Our target was an excisionase-family DNA binding domain-containing protein from Actinoplanes, possibly just one domain of it: MLCMTQVPPQETASKPELLTAKEAGEALGGVSDETVNRWARDGRIACITLPSGQRRFRREVIDAILAGNTAA

Our starting binder was this antibody Fv: VH: QVQLVQSGAEVKKPGSSVKVSCKTSGGTISNMYINWVRQAPGQGPEWMGRVLLGYGEANYAQKFQGRITITADKSTSTAYMELSSLTSEDTAIYYCARLPGGLFGYGFDYWGQGTLVTVSS VL: QSVLTQPPSASGTPGQRVTISCSGSSSNIGSSEVNWYQHLPGTAPKLLMSSNNIRASGVPARFSGSKSGTSASLAISGLRSEDEADYYCASFDDSLDSWVFGGGTKLTVL

H: and L: mark the heavy and light chains, each numbered sequentially, and residues without a prefix belong to the target. Every structure and binding outcome here came from computation, with no experiment behind it.

The site centered on a helix ending in R41 and D42, and the loop from G43 to C47 that follows it. Nearby lay R58 on a strand and a second helix bearing E60, V61 and I65. The light chain met R41, D42 and R44, while the heavy chain reached across the loop to that strand and helix.

The first variant combined H:Y55A, H:Y106H and L:W99Y. H:Y55 had rested against R58 and hydrogen-bonded to E60, H:Y106 had lain against D42 and R44, and L:W99 had grazed D42. Once these substitutions were in, predicted affinity was lower than at the start. No reliable pose emerged, but alanine could supply neither the tyrosine's ring nor its hydroxyl, which may have mattered.

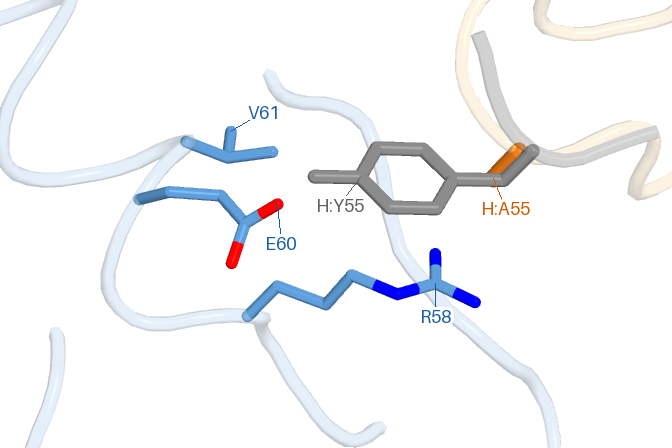
H:Y55A overlaid on the starting pose near R58, E60 and V61, with the old side chain gray, the new one orange and target residues blue. Here and below, any dashes link polar atoms that lie close in one sampled model; the description keeps to bonds found in a majority of the models.

Next came H:N31F with H:L99S, H:P100G and H:G101L in CDR-H3. H:N31 had touched V61 and hydrogen-bonded to the A46 backbone, H:L99 had contacted G43, and the other two had brushed R44. Following these changes, the target was predicted to be bound better, and this became the current lead.

H:F31 lay against V61 and A64, while H:L101 nestled among R44, A46, I65 and T70, its backbone hydrogen-bonding to T70. H:S99 and H:G100 made little or no contact. Elsewhere, H:R50 gained a hydrogen bond to the A40 backbone, and H:Y106 reached G43. Burying more nonpolar surface plausibly helped, though the credit belonged to the whole set.

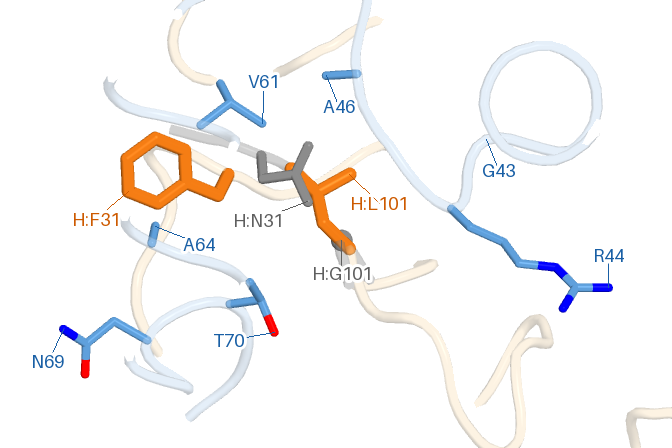
H:N31F and H:G101L beside G43, R44, A46, V61, A64, N69 and T70.

H:R50Q and H:Y106Q replaced an arginine that hydrogen-bonded to the backbone of A40 and R41, and a tyrosine that bonded to the backbone of D42 and G43 while covering G43 and R44. The computed verdict was much weaker binding than the current lead's. The pose was uncertain; glutamine can donate hydrogen bonds, but perhaps lacked the reach and flat surface needed here.

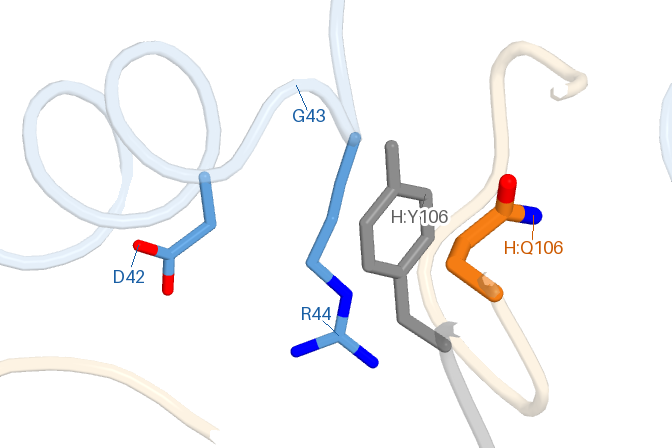
H:Y106Q beside D42, G43 and R44.

H:E57F and L:W99R changed the salt-bridge partner of R58 and a ring resting on D42. This variant was predicted to bind far less tightly, with no dependable pose. Phenylalanine could not balance R58's charge, and a new arginine near R41 and R44 might have been repelled.

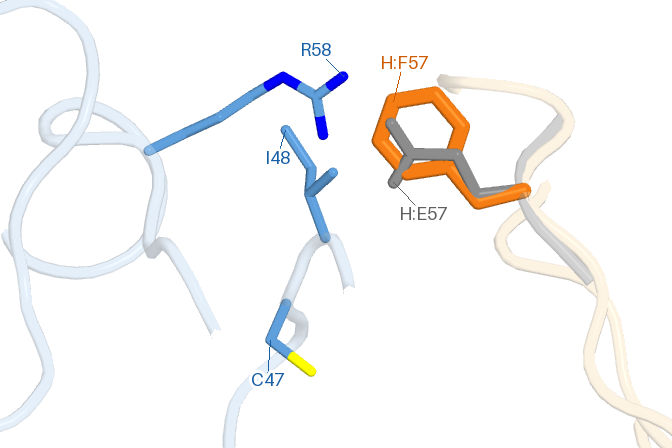
H:E57F overlaid on the lead's pose near C47, I48 and R58.

We then had H:L103W and L:E33D. The leucine had sat among W39, I45 and I65, and the glutamate had paired with R44. The modelled interaction suffered. H:W103 touched L28, W39 and I65 and made a backbone hydrogen bond to R44, but lost I45, while L:D33 kept the salt bridge. Perhaps the bulky ring fitted less well, or the shorter acid paired less comfortably.

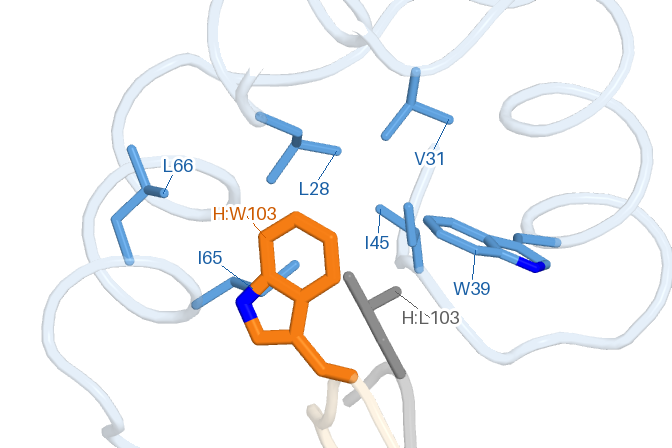
H:L103W among L28, V31, W39, I45, I65 and L66.

H:T28V and H:I29L altered CDR-H1, where H:T28 had just brushed N69 and H:I29 had no stable contact. Swapping them in left a stronger predicted binder, which became the current lead. Neither new residue held the target steadily. H:L103 gained contact with R44, but H:L101 slipped from its partners and H:G102 lost its backbone bond to R44, so the contacts did not explain the gain.

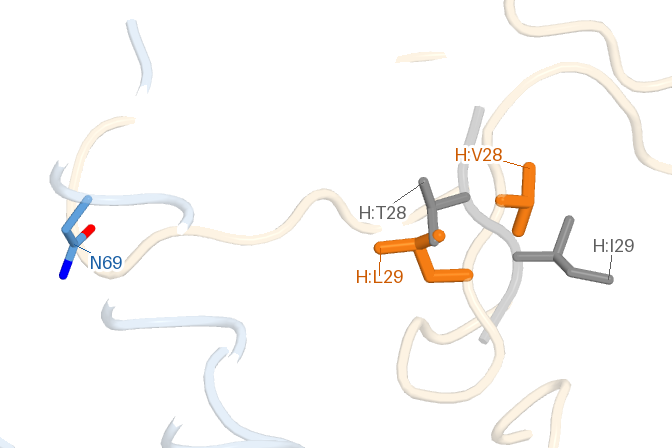
H:T28V and H:I29L near N69.

H:R50Q and H:Y106Q returned, this time with L:D97K. In this lead, H:R50 had bonded to the backbone of R41 and D42, H:Y106 had bonded to G43 and covered R44, and L:D97 had skimmed R41. With all three in place, predicted affinity was far lower, and the pose was unresolved. The glutamine pair had already fared badly alone, so the lysine was not needed to explain this.

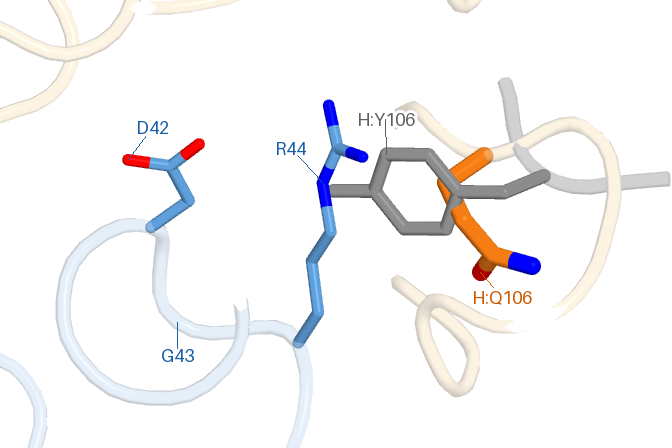
H:Y106Q, from the variant with L:D97K, beside D42, G43 and R44.

H:R50N came with L:F92W, changing that same backbone-binding arginine and a ring that leaned on R41 and D42. After these substitutions, the target was expected to be held far more weakly. No trustworthy pose appeared. Asparagine may have been too short, or tryptophan too bulky.

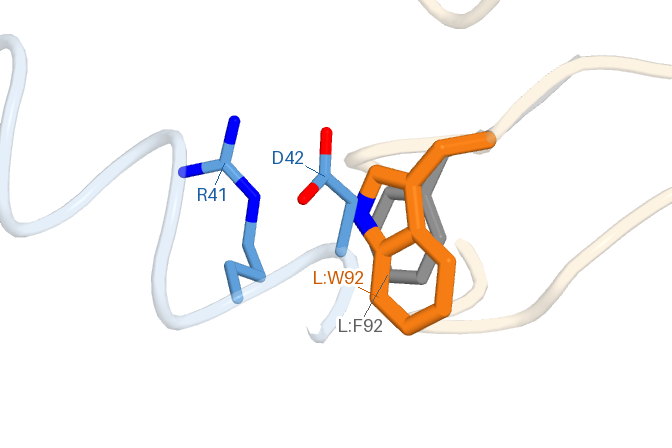
L:F92W overlaid on the lead's pose near R41 and D42.

H:L101R and L:F92L replaced a leucine that now had no steady contact, along with the ring on R41 and D42. The prediction was sharply weakened binding, without a settled pose. Possible costs included a charge near the nonpolar A64 and I65, and the loss of a flat face against R41.

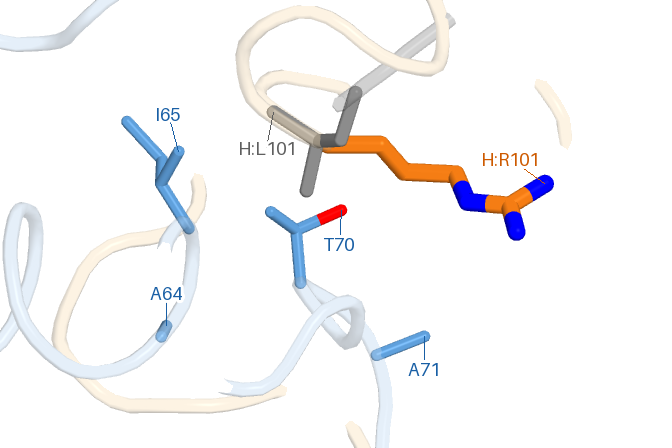
H:L101R near A64, I65, T70 and A71.

H:R50E, H:L101I and L:F92Y revisited the backbone-binding arginine, the disengaged leucine and the ring on R41. This variant was computed to bind much less tightly, and its placement was unclear. Charge reversal was a natural suspect: the end of a helix exposes backbone carbonyls, to which arginine can donate hydrogen bonds and a charged glutamate cannot.

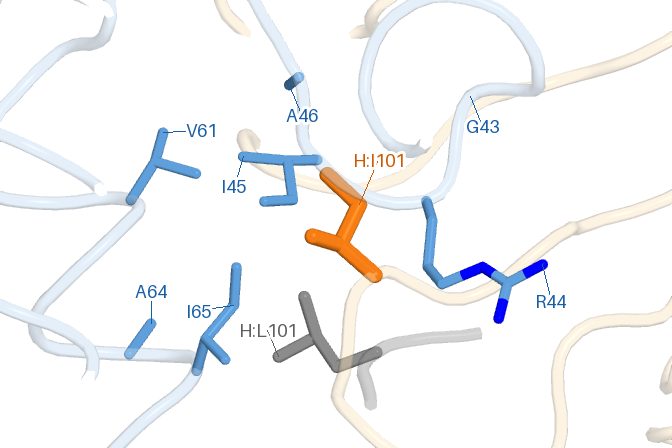
H:L101I overlaid on the lead's pose near G43, R44, I45, A46, V61, A64 and I65.

Then came H:L52F, H:G54D and H:S99N. H:L52 had touched A46, while the other two had no lasting contact. The predicted interaction benefited greatly, and this variant became the current lead.

H:F52 spanned A46 and V61, H:N99 hydrogen-bonded to the G43 backbone, and H:D54 made no steady contact. H:V28 now met T70 and A71, H:S30 bonded backbone to backbone with A71, and H:L101 was back in place. Some contacts went, including H:R50's bond to D42 and H:Y106's to G43. Wider nonpolar coverage and a well-placed amide may both have contributed.

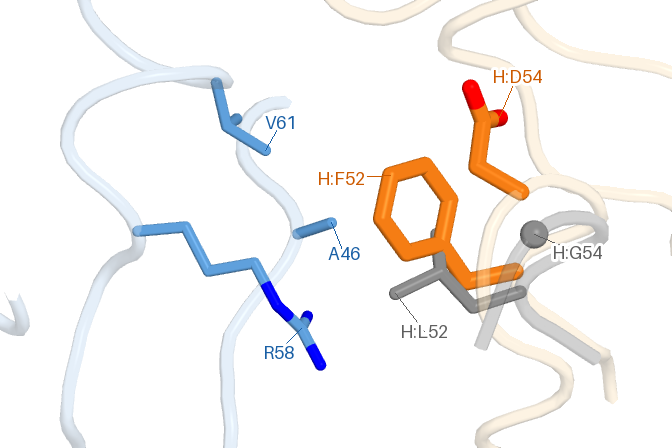
H:L52F and H:G54D near A46, R58 and V61.

H:Y55T, H:N99H, H:Y106E and H:D109Q followed. H:Y55 had engaged R58 and E60, H:N99 had bonded to G43, H:Y106 had covered D42 through R44, and H:D109 had grazed A72. Swapping these in left a far weaker predicted binder with no clear pose. Two interface tyrosines were gone, and an acid beside D42 may have added repulsion.

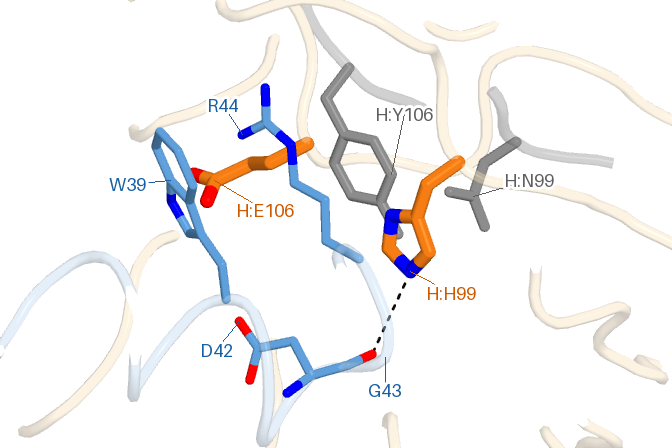
H:Y106E and H:N99H near W39, D42, G43 and R44.

H:V28T, H:F52D and H:N99R changed the valine on T70 and A71, the ring on A46 and V61, and the amide bonded to G43. Once they were present, computed affinity fell steeply. With no reliable pose, I could only infer that aspartate suited the nonpolar patch poorly, or that arginine crowded the loop.

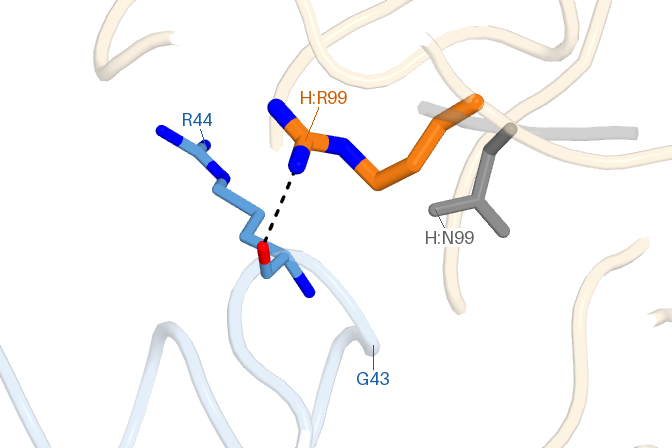
H:N99R beside G43 and R44.

Another variant carried H:F31L, H:E57N, H:L101P and H:G107Y. H:F31 had touched E60, V61, A64 and T70; H:E57 had paired with R58; H:L101 had lain among R44, A46, I65 and T70; and H:G107 had made no steady contact. The target was predicted to be bound far worse, in no definite pose. Asparagine could not keep the salt bridge, and proline, which constrains the backbone and lacks its NH, might have distorted CDR-H3.

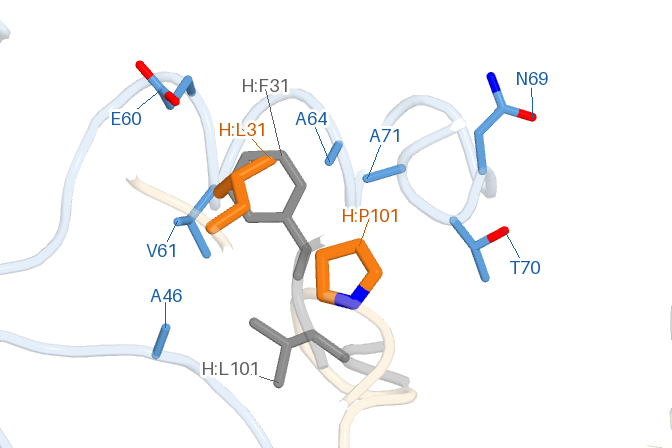
H:L101P and H:F31L near A46, E60, V61, A64, N69, T70 and A71.

H:Y33W, H:F52I, H:L103R and H:Y106H replaced residues that had rested, respectively, on G43 and A46, on A46 and V61, on W39, I45 and I65, and on D42 through R44. The computed call was greatly weakened binding, with the pose undetermined. Putting arginine into the hydrophobic pocket of H:L103 was one plausible cause among several.

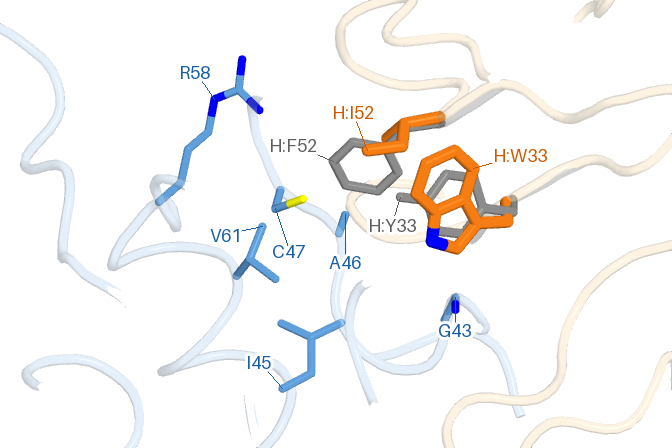
H:Y33W and H:F52I overlaid on the lead's pose near G43, I45, A46, C47, R58 and V61.

H:F52L restored the original leucine in place of the ring on A46 and V61, alongside L:S51Y, where serine had brushed R44. This variant was predicted to bind far less tightly and gave no convincing pose. Leucine had been tolerated in earlier leads, so crowding by the new tyrosine may have compounded any lost contact with V61.

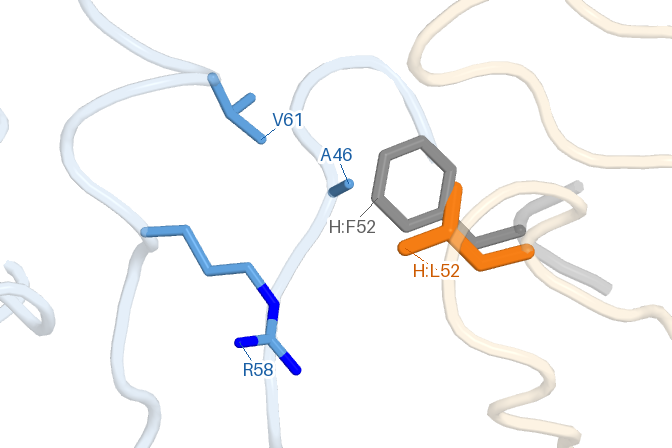
H:F52L near A46, R58 and V61.

H:M32I, H:F52D, H:Y106H and L:F92N altered a methionine on A71 and the rings on A46 and V61, on D42 through R44, and on R41 and D42. The modelled interaction suffered badly. H:I32, H:D52 and H:H106 only grazed A71, A46 and R44, respectively, although L:N92 hydrogen-bonded to R41 and still touched D42. H:L101 gained I45, but the H:E57 salt bridge, the H:S30 bond and H:V28's contact with T70 disappeared. Removing several rings probably loosened the whole interface.

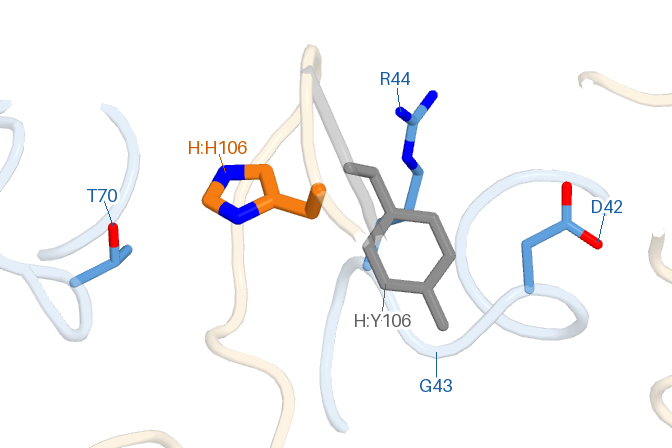
H:Y106H near D42, G43, R44 and T70.

The best design was therefore the lead that arose with H:L52F, H:G54D and H:S99N: VH: QVQLVQSGAEVKKPGSSVKVSCKTSGGVLSFMYINWVRQAPGQGPEWMGRVFLDYGEANYAQKFQGRITITADKSTSTAYMELSSLTSEDTAIYYCARNGLGLFGYGFDYWGQGTLVTVSS VL: QSVLTQPPSASGTPGQRVTISCSGSSSNIGSSEVNWYQHLPGTAPKLLMSSNNIRASGVPARFSGSKSGTSASLAISGLRSEDEADYYCASFDDSLDSWVFGGGTKLTVL

Relative to the start, it carried H:T28V, H:I29L, H:N31F, H:L52F, H:G54D, H:L99N, H:P100G and H:G101L, with the light chain unchanged. It was predicted to bind far better, through a confidently modelled interface.

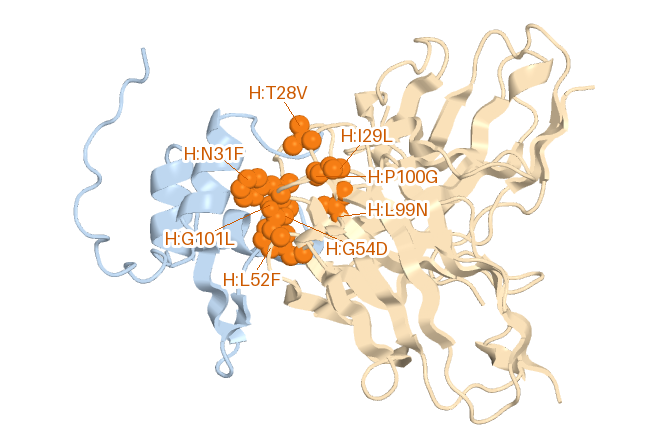
The final complex, with the target pale blue, the binder pale orange and side chains that differ from the start as orange spheres.

So what did this target want? Because substitutions always came in groups, the lessons for individual positions remained inferences. The predictions favored nonpolar coverage: phenylalanines at H:31 and H:52 over V61 and its neighbors, leucine at H:101 between A46 and I65, and leucine at H:103 against W39, I45 and I65, with H:V28 and H:M32 meeting the target's tail.

Along A40 to G43, they favored hydrogen-bond donors to the backbone, namely H:R50, H:N99 and H:Y106, with H:Y33, L:F92 and L:W99 providing aromatic cover nearby. The target's arginines were matched by acids: L:D94 for R41, L:E33 for R44 and H:E57 for R58, beside H:Y55's hydrogen bond to E60.

The predictions argued against replacing H:R50 or H:Y106, giving up the acid at H:57, putting charges against the nonpolar patches, or exchanging the interface rings for small or polar side chains. Extra bulk alone was no recipe either, since every variant that introduced a tryptophan was predicted to bind worse.